Fitting a nanobody to a Photobacterium lysozyme inhibitor domain

A loop tryptophan stands out among the aspartates and threonines of this site on a C-type lysozyme inhibitor domain-containing protein from Photobacterium. Every structure and every shift in binding described here comes from computation, not experiment.

Target sequence: MKAGCRKGWTRSFKVSLAAVLTIGSMPQAFADTTDARCDIHLPGSDKPSAQYLCVFSQRQGYITIERDDGVYYDFTPVGETPGNYKDSRGYPVYRQSGLGQKGLIFKLQEESVYVYWDTSELE

Starting nanobody: EVQLLESGGGEVQPGGSLRLSCAASGFTFSDSIMSWYRQAPGKQREWVSHISRSGRTRYAESVKGRFTISRDNAKNTLYLQMSSLRAEDTAVYYCARHEPNEWGFTLVWGQGTLVTVKP

Backbone model:
Amino acid sequence: MKAGCRKGWTRSFKVSLAAVLTIGSMPQAFADTTDARCDIHLPGSDKPSAQYLCVFSQRQGYITIERDDGVYYDFTPVGETPGNYKDSRGYPVYRQSGLGQKGLIFKLQEESVYVYWDTSELE
Amino acid sequence: EVQLLESGGGEVQPGGSLRLSCAASGFTFSDSIMSWYRQAPGKQREWVSHISRSGRTRYAESVKGRFTISRDNAKNTLYLQMSSLRAEDTAVYYCARHEPNEWGFTLVWGQGTLVTVKP
């Protein structure tokens, strides 16, 4: 086992984390943004109740999703556990697996938002 | 293996134009969202533009109206047409592929091409 070059172990503590800590200004924190399709699932339905093109953005664990109809989701991470958020009203949001590489699932209070990277169905 | 090879960089005077190309291989180009990023000396890498699988485009405010992203799926090539270039546009320009994962997506980078806008 190599002390300075261990795979998957110590690379998380190298200078890249320190570089983030030394940034004195974060107005240029660069969210990564991509187009997606947002399928809305309500309780009691096997199929989406609505489908929208949307814009998915991520920045340091924060997630924003902007639907084409103007609805905006703002998910703030809660604690250190990945996949736990609160929405803009303070209600819990849970990221769920199930789509593999096709997309993400977010379970909200009144709906689930299925974010698909393939937008071809609506374009 | 995934490869992204940028070209078309060079020196240009303010107000000039350049067209960058990014030749892609090792993945299904037409299925990918693609982007351009840039990094000026001493600065963090910043997003410039992205283009969806179907050709929907978005731009950083600093380049809107001056830069045009496009793609040619038959040639597996991404383009950035740059016009009205300014000294502030001097940077290494990177092609990037959006690669989905369980938390969102990560970016797979090309090697970069240098654009220098000289007075």

Residues are numbered sequentially along each chain, not by an antibody scheme. The starting nanobody is the current lead at the outset, and replacements carry forward only when a design overtakes the lead.

1. Q: What do Ser54→Asn + Leu107→Lys do? A: Computed binding goes down. In the lead, CDR2 Ser54 hydrogen-bonds to target Glu123, while CDR3 Leu107 grazes target Asp32. The variant cannot be placed reliably on the target, and either replacement could be responsible.

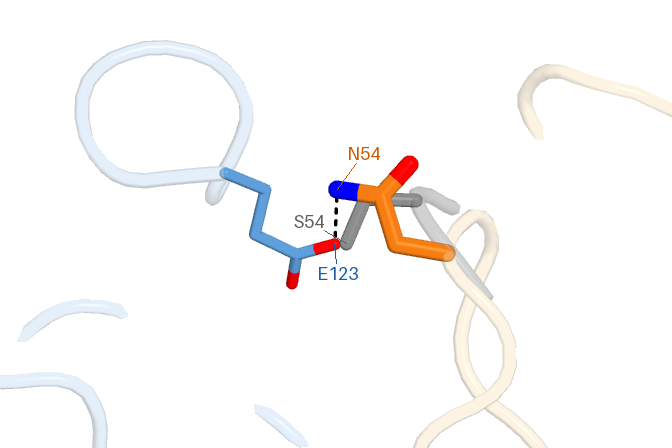
Ser54→Asn beside target Glu123, with the old side chain gray, the new one orange and the target's residues blue. Only one of the repeated predictions is pictured each time, with dashes for its possible hydrogen bonds; a bond that most other predictions lack is treated as absent in the text.

2. Q: How does Arg58→Trp + His98→Tyr fare? A: It brings a large predicted loss. CDR2 Arg58 forms a salt bridge with target Asp35 and rests against target Val55, while CDR3 His98 touches and hydrogen-bonds to target Thr34. No dependable complex emerges, but bulkier, uncharged rings plausibly suit this polar patch poorly.

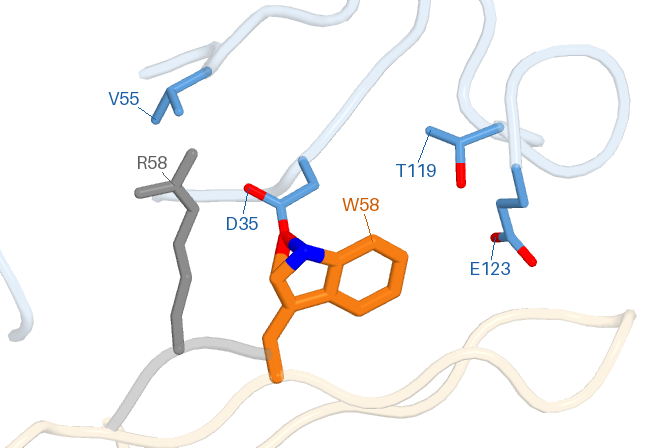
Arg58→Trp with target Asp35, Val55, Thr119 and Glu123.

3. Q: What follows from Ile33→Ser? A: The design is a poorer predicted binder, with an uncertain placement. CDR1 Ile33 only brushes target Thr34, Asp35 and Trp117, so direct contacts explain little. Its branched, nonpolar shape may support neighbouring binder side chains.

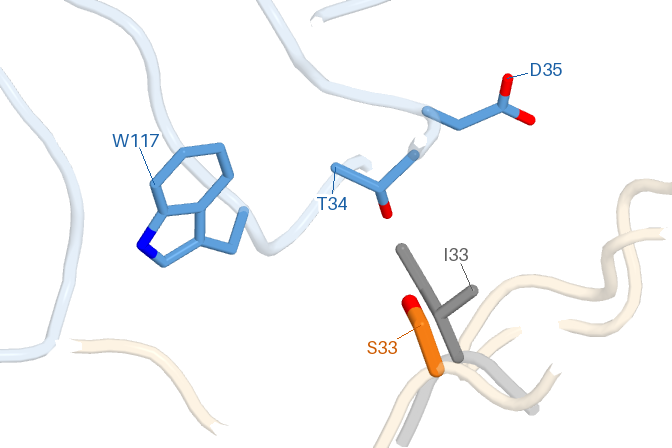
Ile33→Ser near target Thr34, Asp35 and Trp117.

4. Q: What happens with Arg53→Gln + Arg56→Thr? A: The pair comes out behind in the prediction. In CDR2, Arg53 forms a salt bridge with target Asp118, and Arg56 forms one with target Asp68 while lying against target Leu53. Neutral side chains cannot keep these charge pairs, a likely cost, though the new geometry is unresolved.

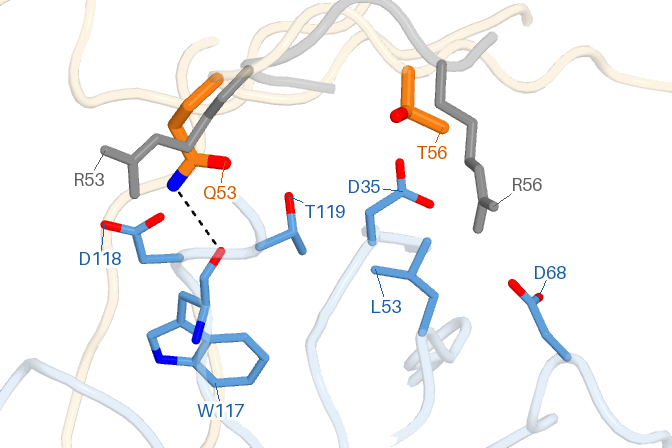
Arg53→Gln + Arg56→Thr with target Leu53, Asp68, Trp117 and Asp118.

5. Q: And Arg53→Ile alone? A: Computed binding stays about level, so the lead keeps Arg53. Isoleucine gives up the salt bridge but still lies against target Asp118, and binder Arg58 gains packing against target Asp35. A positive charge at binder position 53 therefore seems dispensable.

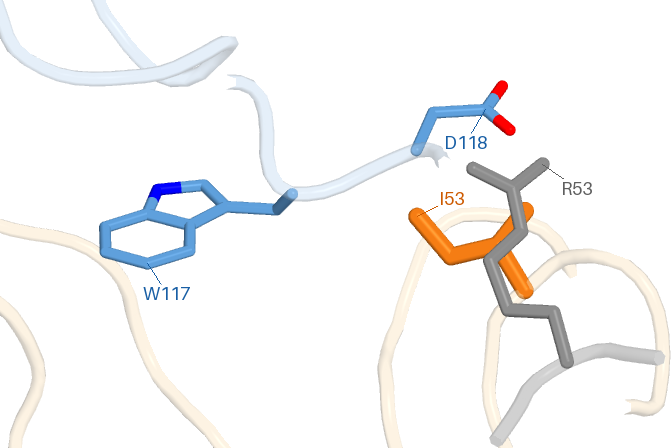
Arg53→Ile beside target Trp117 and Asp118.

6. Q: What comes of Ile33→Leu + Leu107→Asp? A: The modelled interface deteriorates sharply, leaving no trustworthy arrangement. Both original residues touch the target lightly, Ile33 at target Thr34, Asp35 and Trp117, and Leu107 at target Asp32. The new carboxylate might repel Asp32, or leucine's different branching might fit poorly; this design cannot separate the two.

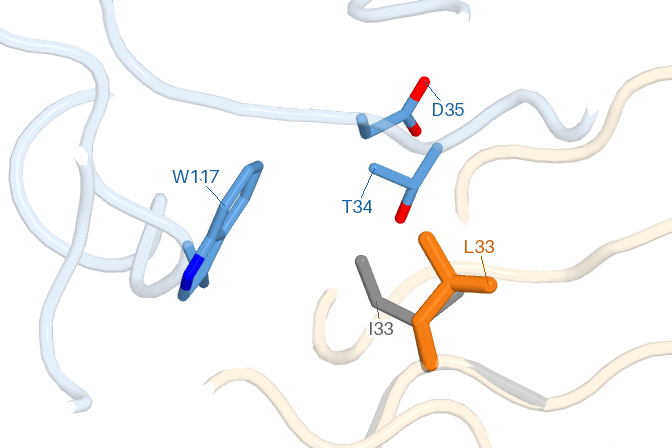
Ile33→Leu laid onto the earlier design's pose, with target Thr34, Asp35 and Trp117.

7. Q: How does Phe105→Trp compare with the current lead? A: It gives a predicted loss. CDR3 Phe105 nestles against target Asp32, Thr33, Thr34, Phe56 and Gln58, with a backbone hydrogen bond to the last. The larger indole may not fit there, although the variant's position is too uncertain to show this.

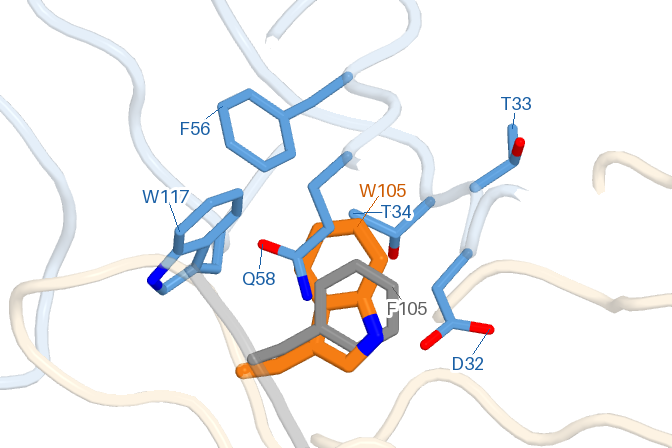
Phe105→Trp overlaid on the earlier design's pose, among target Asp32, Thr33, Thr34, Phe56 and Gln58.

8. Q: What is the effect of Arg58→Lys? A: Computed binding falls, and no convincing complex results. Lysine keeps the charge that arginine offers target Asp35, so charge alone appears insufficient. Arginine's reach and flat guanidinium group may let it engage that carboxylate while also covering target Val55.

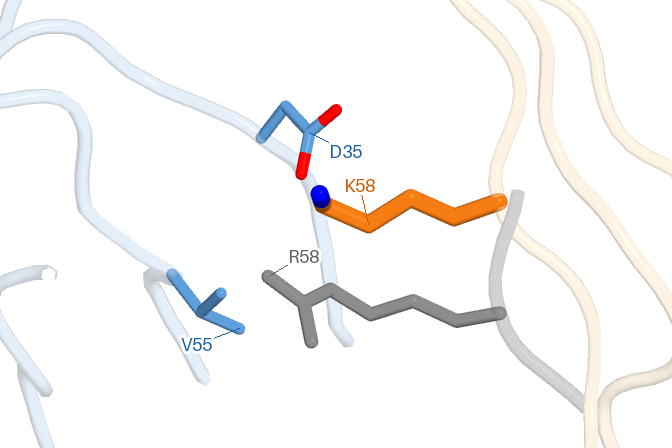
Arg58→Lys with target Asp35 and Val55.

9. Q: Where does Arg56→Ile land? A: It comes out behind in the prediction, without a settled placement. Isoleucine could in principle pack against target Leu53, but cannot replace the salt bridge to target Asp68. Since binder position 53 tolerates the same replacement, Arg56 looks the more important of the two arginines.

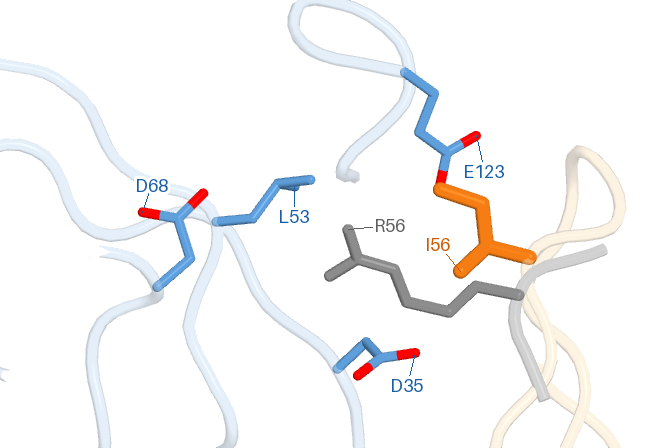
Arg56→Ile with target Asp35, Leu53, Asp68 and Glu123.

10. Q: What do Glu102→Asn + Phe105→Leu do? A: Computed binding goes up, and this design becomes the current lead. In CDR3, Glu102's backbone hydrogen bond to target Arg95 gives way to Asn102's glancing contacts with target Arg95, Gly100, Gln101, Gly103 and Leu104. Leu105 keeps the packing against target Asp32, Thr33 and Thr34 and the backbone bond to target Gln58, but no longer packs against Phe56 or Gln58. Elsewhere, binder Asn101 gains a backbone hydrogen bond to target Trp117, and binder Tyr37 now leans on target Asp32, shifting its hydrogen bond from there to target Thr33's backbone. Binder Glu46 and Arg53 lose packing against target Phe30 and Asp118, respectively. CDR3 may be settling differently, but neither replacement can be credited alone.

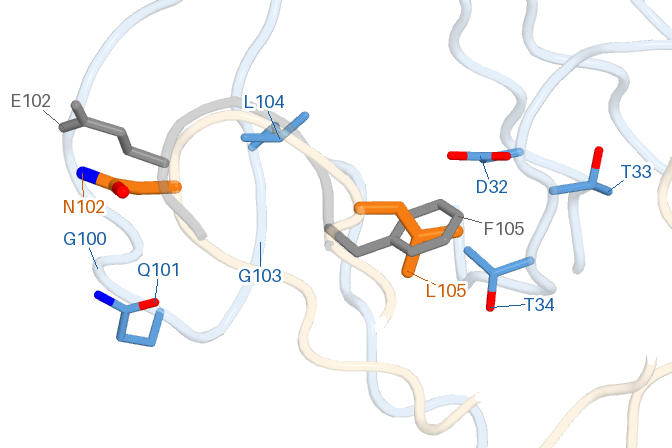
Glu102→Asn + Phe105→Leu with target Asp32, Thr33, Thr34, Gln101 and Leu104.

11. Q: What follows from Asn102→Arg? A: The predicted gain is large, and Arg102 joins the lead. Asparagine's faint contacts are succeeded by a backbone hydrogen bond to target Gln101, which may anchor CDR3 against that loop. Such a bond does not require arginine, however, so the contacts leave the side chain's role unexplained.

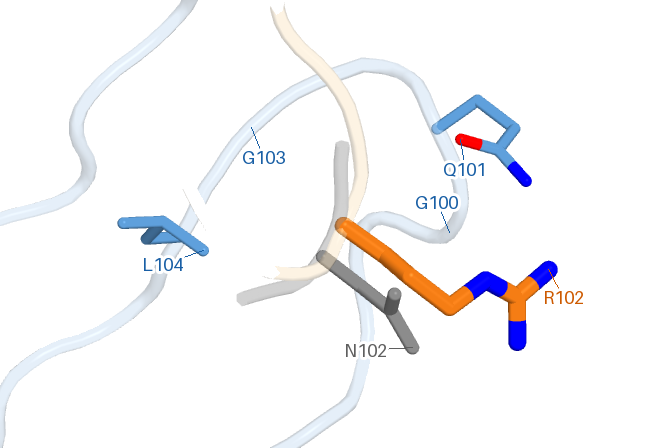
Asn102→Arg beside target Gly100, Gln101, Gly103 and Leu104.

12. Q: How does His50→Tyr + Gly104→Ser fare? A: It is a far poorer predicted binder and cannot be positioned with confidence. In the lead, CDR2 His50 lies across target Thr33, Thr34 and Asp35, hydrogen-bonding to the aspartate. CDR3 Gly104 skims target Gln58, Leu104 and Trp117. Tyrosine could crowd the target strand, or serine could restrict a loop shape that glycine allows.

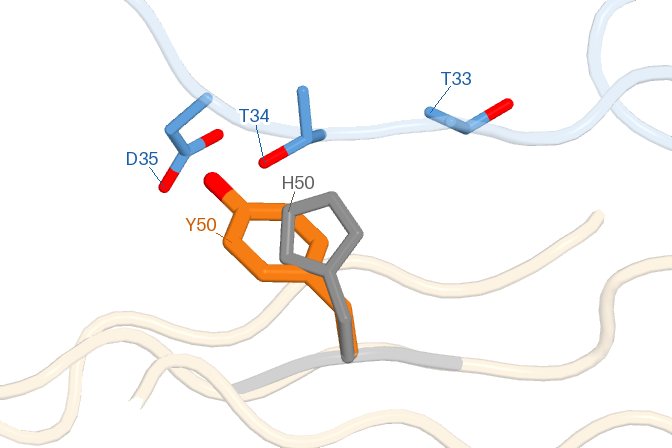
His50→Tyr superimposed on the earlier design's pose, with target Thr33, Thr34 and Asp35.

13. Q: What happens with Ser52→Gly + Arg53→Lys? A: The modelled interface improves, and both CDR2 replacements carry forward. Ser52 makes marginal contact with target Asp35 and Glu123, whereas Gly52 has no consistent partner. Lys53 preserves the salt bridge to target Asp118. No new contact accounts for the result; glycine's flexibility might help, but it is not tested alone.

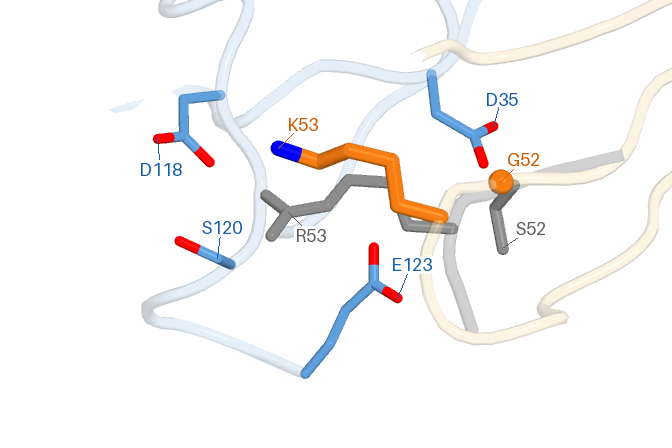
Ser52→Gly + Arg53→Lys with target Asp35, Asp118, Ser120 and Glu123.

14. Q: What comes of Ile33→Ser + Arg58→His? A: Computed binding drops steeply, with no reliable structure for the complex. The lead's Arg58 bridges target Asp35 and Asp68 and covers target Val55, while its Ile33 grazes target Thr34 and Asp35. Shorter and mostly neutral, histidine probably cannot serve both aspartates. Ile33→Ser also gives a predicted loss alone in design 3, so both may contribute.

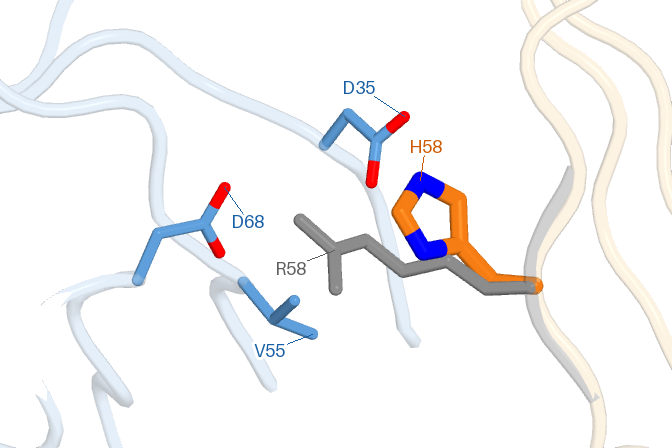
Arg58→His laid onto the earlier design's pose, with target Asp35, Val55 and Asp68.

15. Q: What is the effect of Leu105→Phe? A: The design comes out far behind in the prediction. Phenylalanine retains packing against target Asp32, Thr33 and Thr34 and adds target Phe56, but loses the backbone hydrogen bond to target Gln58. Backbone bonds from binder Trp103 to target Gln58 and binder Arg102 to target Gln101 also vanish, as does binder Tyr37's packing against target Asp32. The ring seemingly displaces CDR3, which suggests that leucine contributes to the result of design 10.

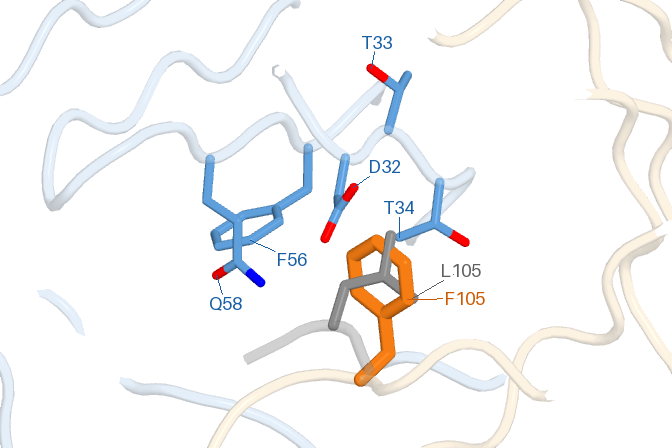
Leu105→Phe among target Asp32, Thr33, Thr34, Phe56 and Gln58.

16. Q: Where does Pro100→Met + Arg102→Asn land? A: It brings a predicted loss. In CDR3, methionine rests on target Trp117 as proline does, and asparagine keeps the backbone hydrogen bond to target Gln101, so the contacts offer no explanation. Losing proline's rigidity or arginine's charge and length may matter, the latter agreeing with design 11.

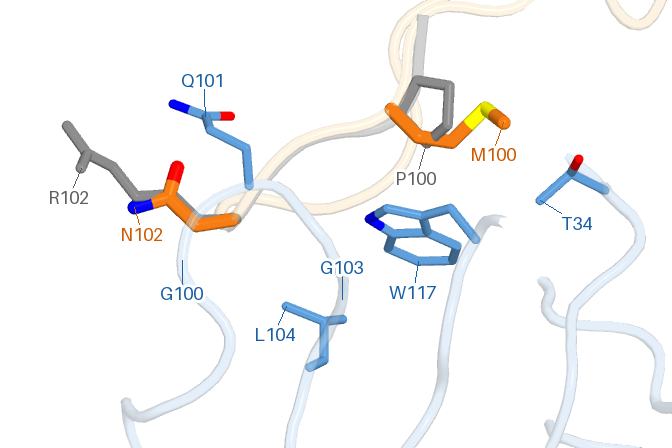
Pro100→Met + Arg102→Asn with target Thr34, Gln101, Leu104 and Trp117.

Design 13 is the best overall, a far better predicted binder than the start, with a confidently modelled interface. It carries Ser52→Gly + Arg53→Lys + Glu102→Arg + Phe105→Leu.

Final sequence: EVQLLESGGGEVQPGGSLRLSCAASGFTFSDSIMSWYRQAPGKQREWVSHIGKSGRTRYAESVKGRFTISRDNAKNTLYLQMSSLRAEDTAVYYCARHEPNRWGLTLVWGQGTLVTVKP

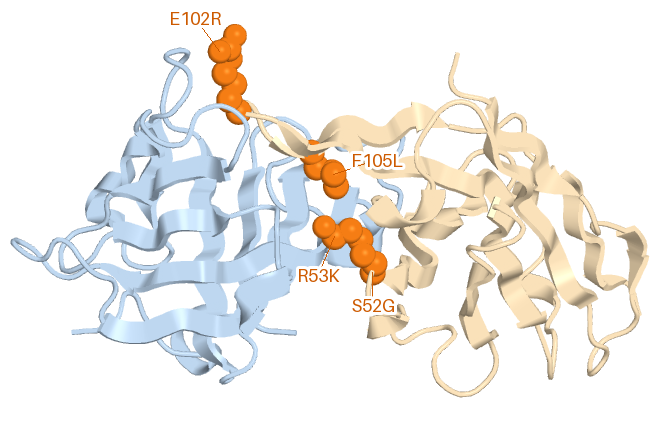
The whole final complex, with the target pale blue, the binder pale orange and side chains that differ from the start as orange spheres.

What does this target want from a binder? The predictions favor arginines at binder positions 56 and 58, facing target Asp68 and Asp35 and lying against target Leu53 and Val55. Binder position 53 is more permissive, although the best design has lysine there beside Gly52. The target strand from Asp32 to Asp35 is met by binder Tyr37, His50, His98, Leu105 and Leu107. In CDR3, the predictions favor arginine at 102 and a medium-sized aliphatic leucine at 105, with Pro100 on target Trp117 and backbone hydrogen bonds to target Gln58, Gln101 and Trp117.

They argue against aromatic bulk at binder position 105, lysine at 58, isoleucine at 56 and serine at 33. Tyrosine at 50 or 98, asparagine at 54, serine at 104 and either charge at 107 also warrant caution, though each appears only alongside another replacement.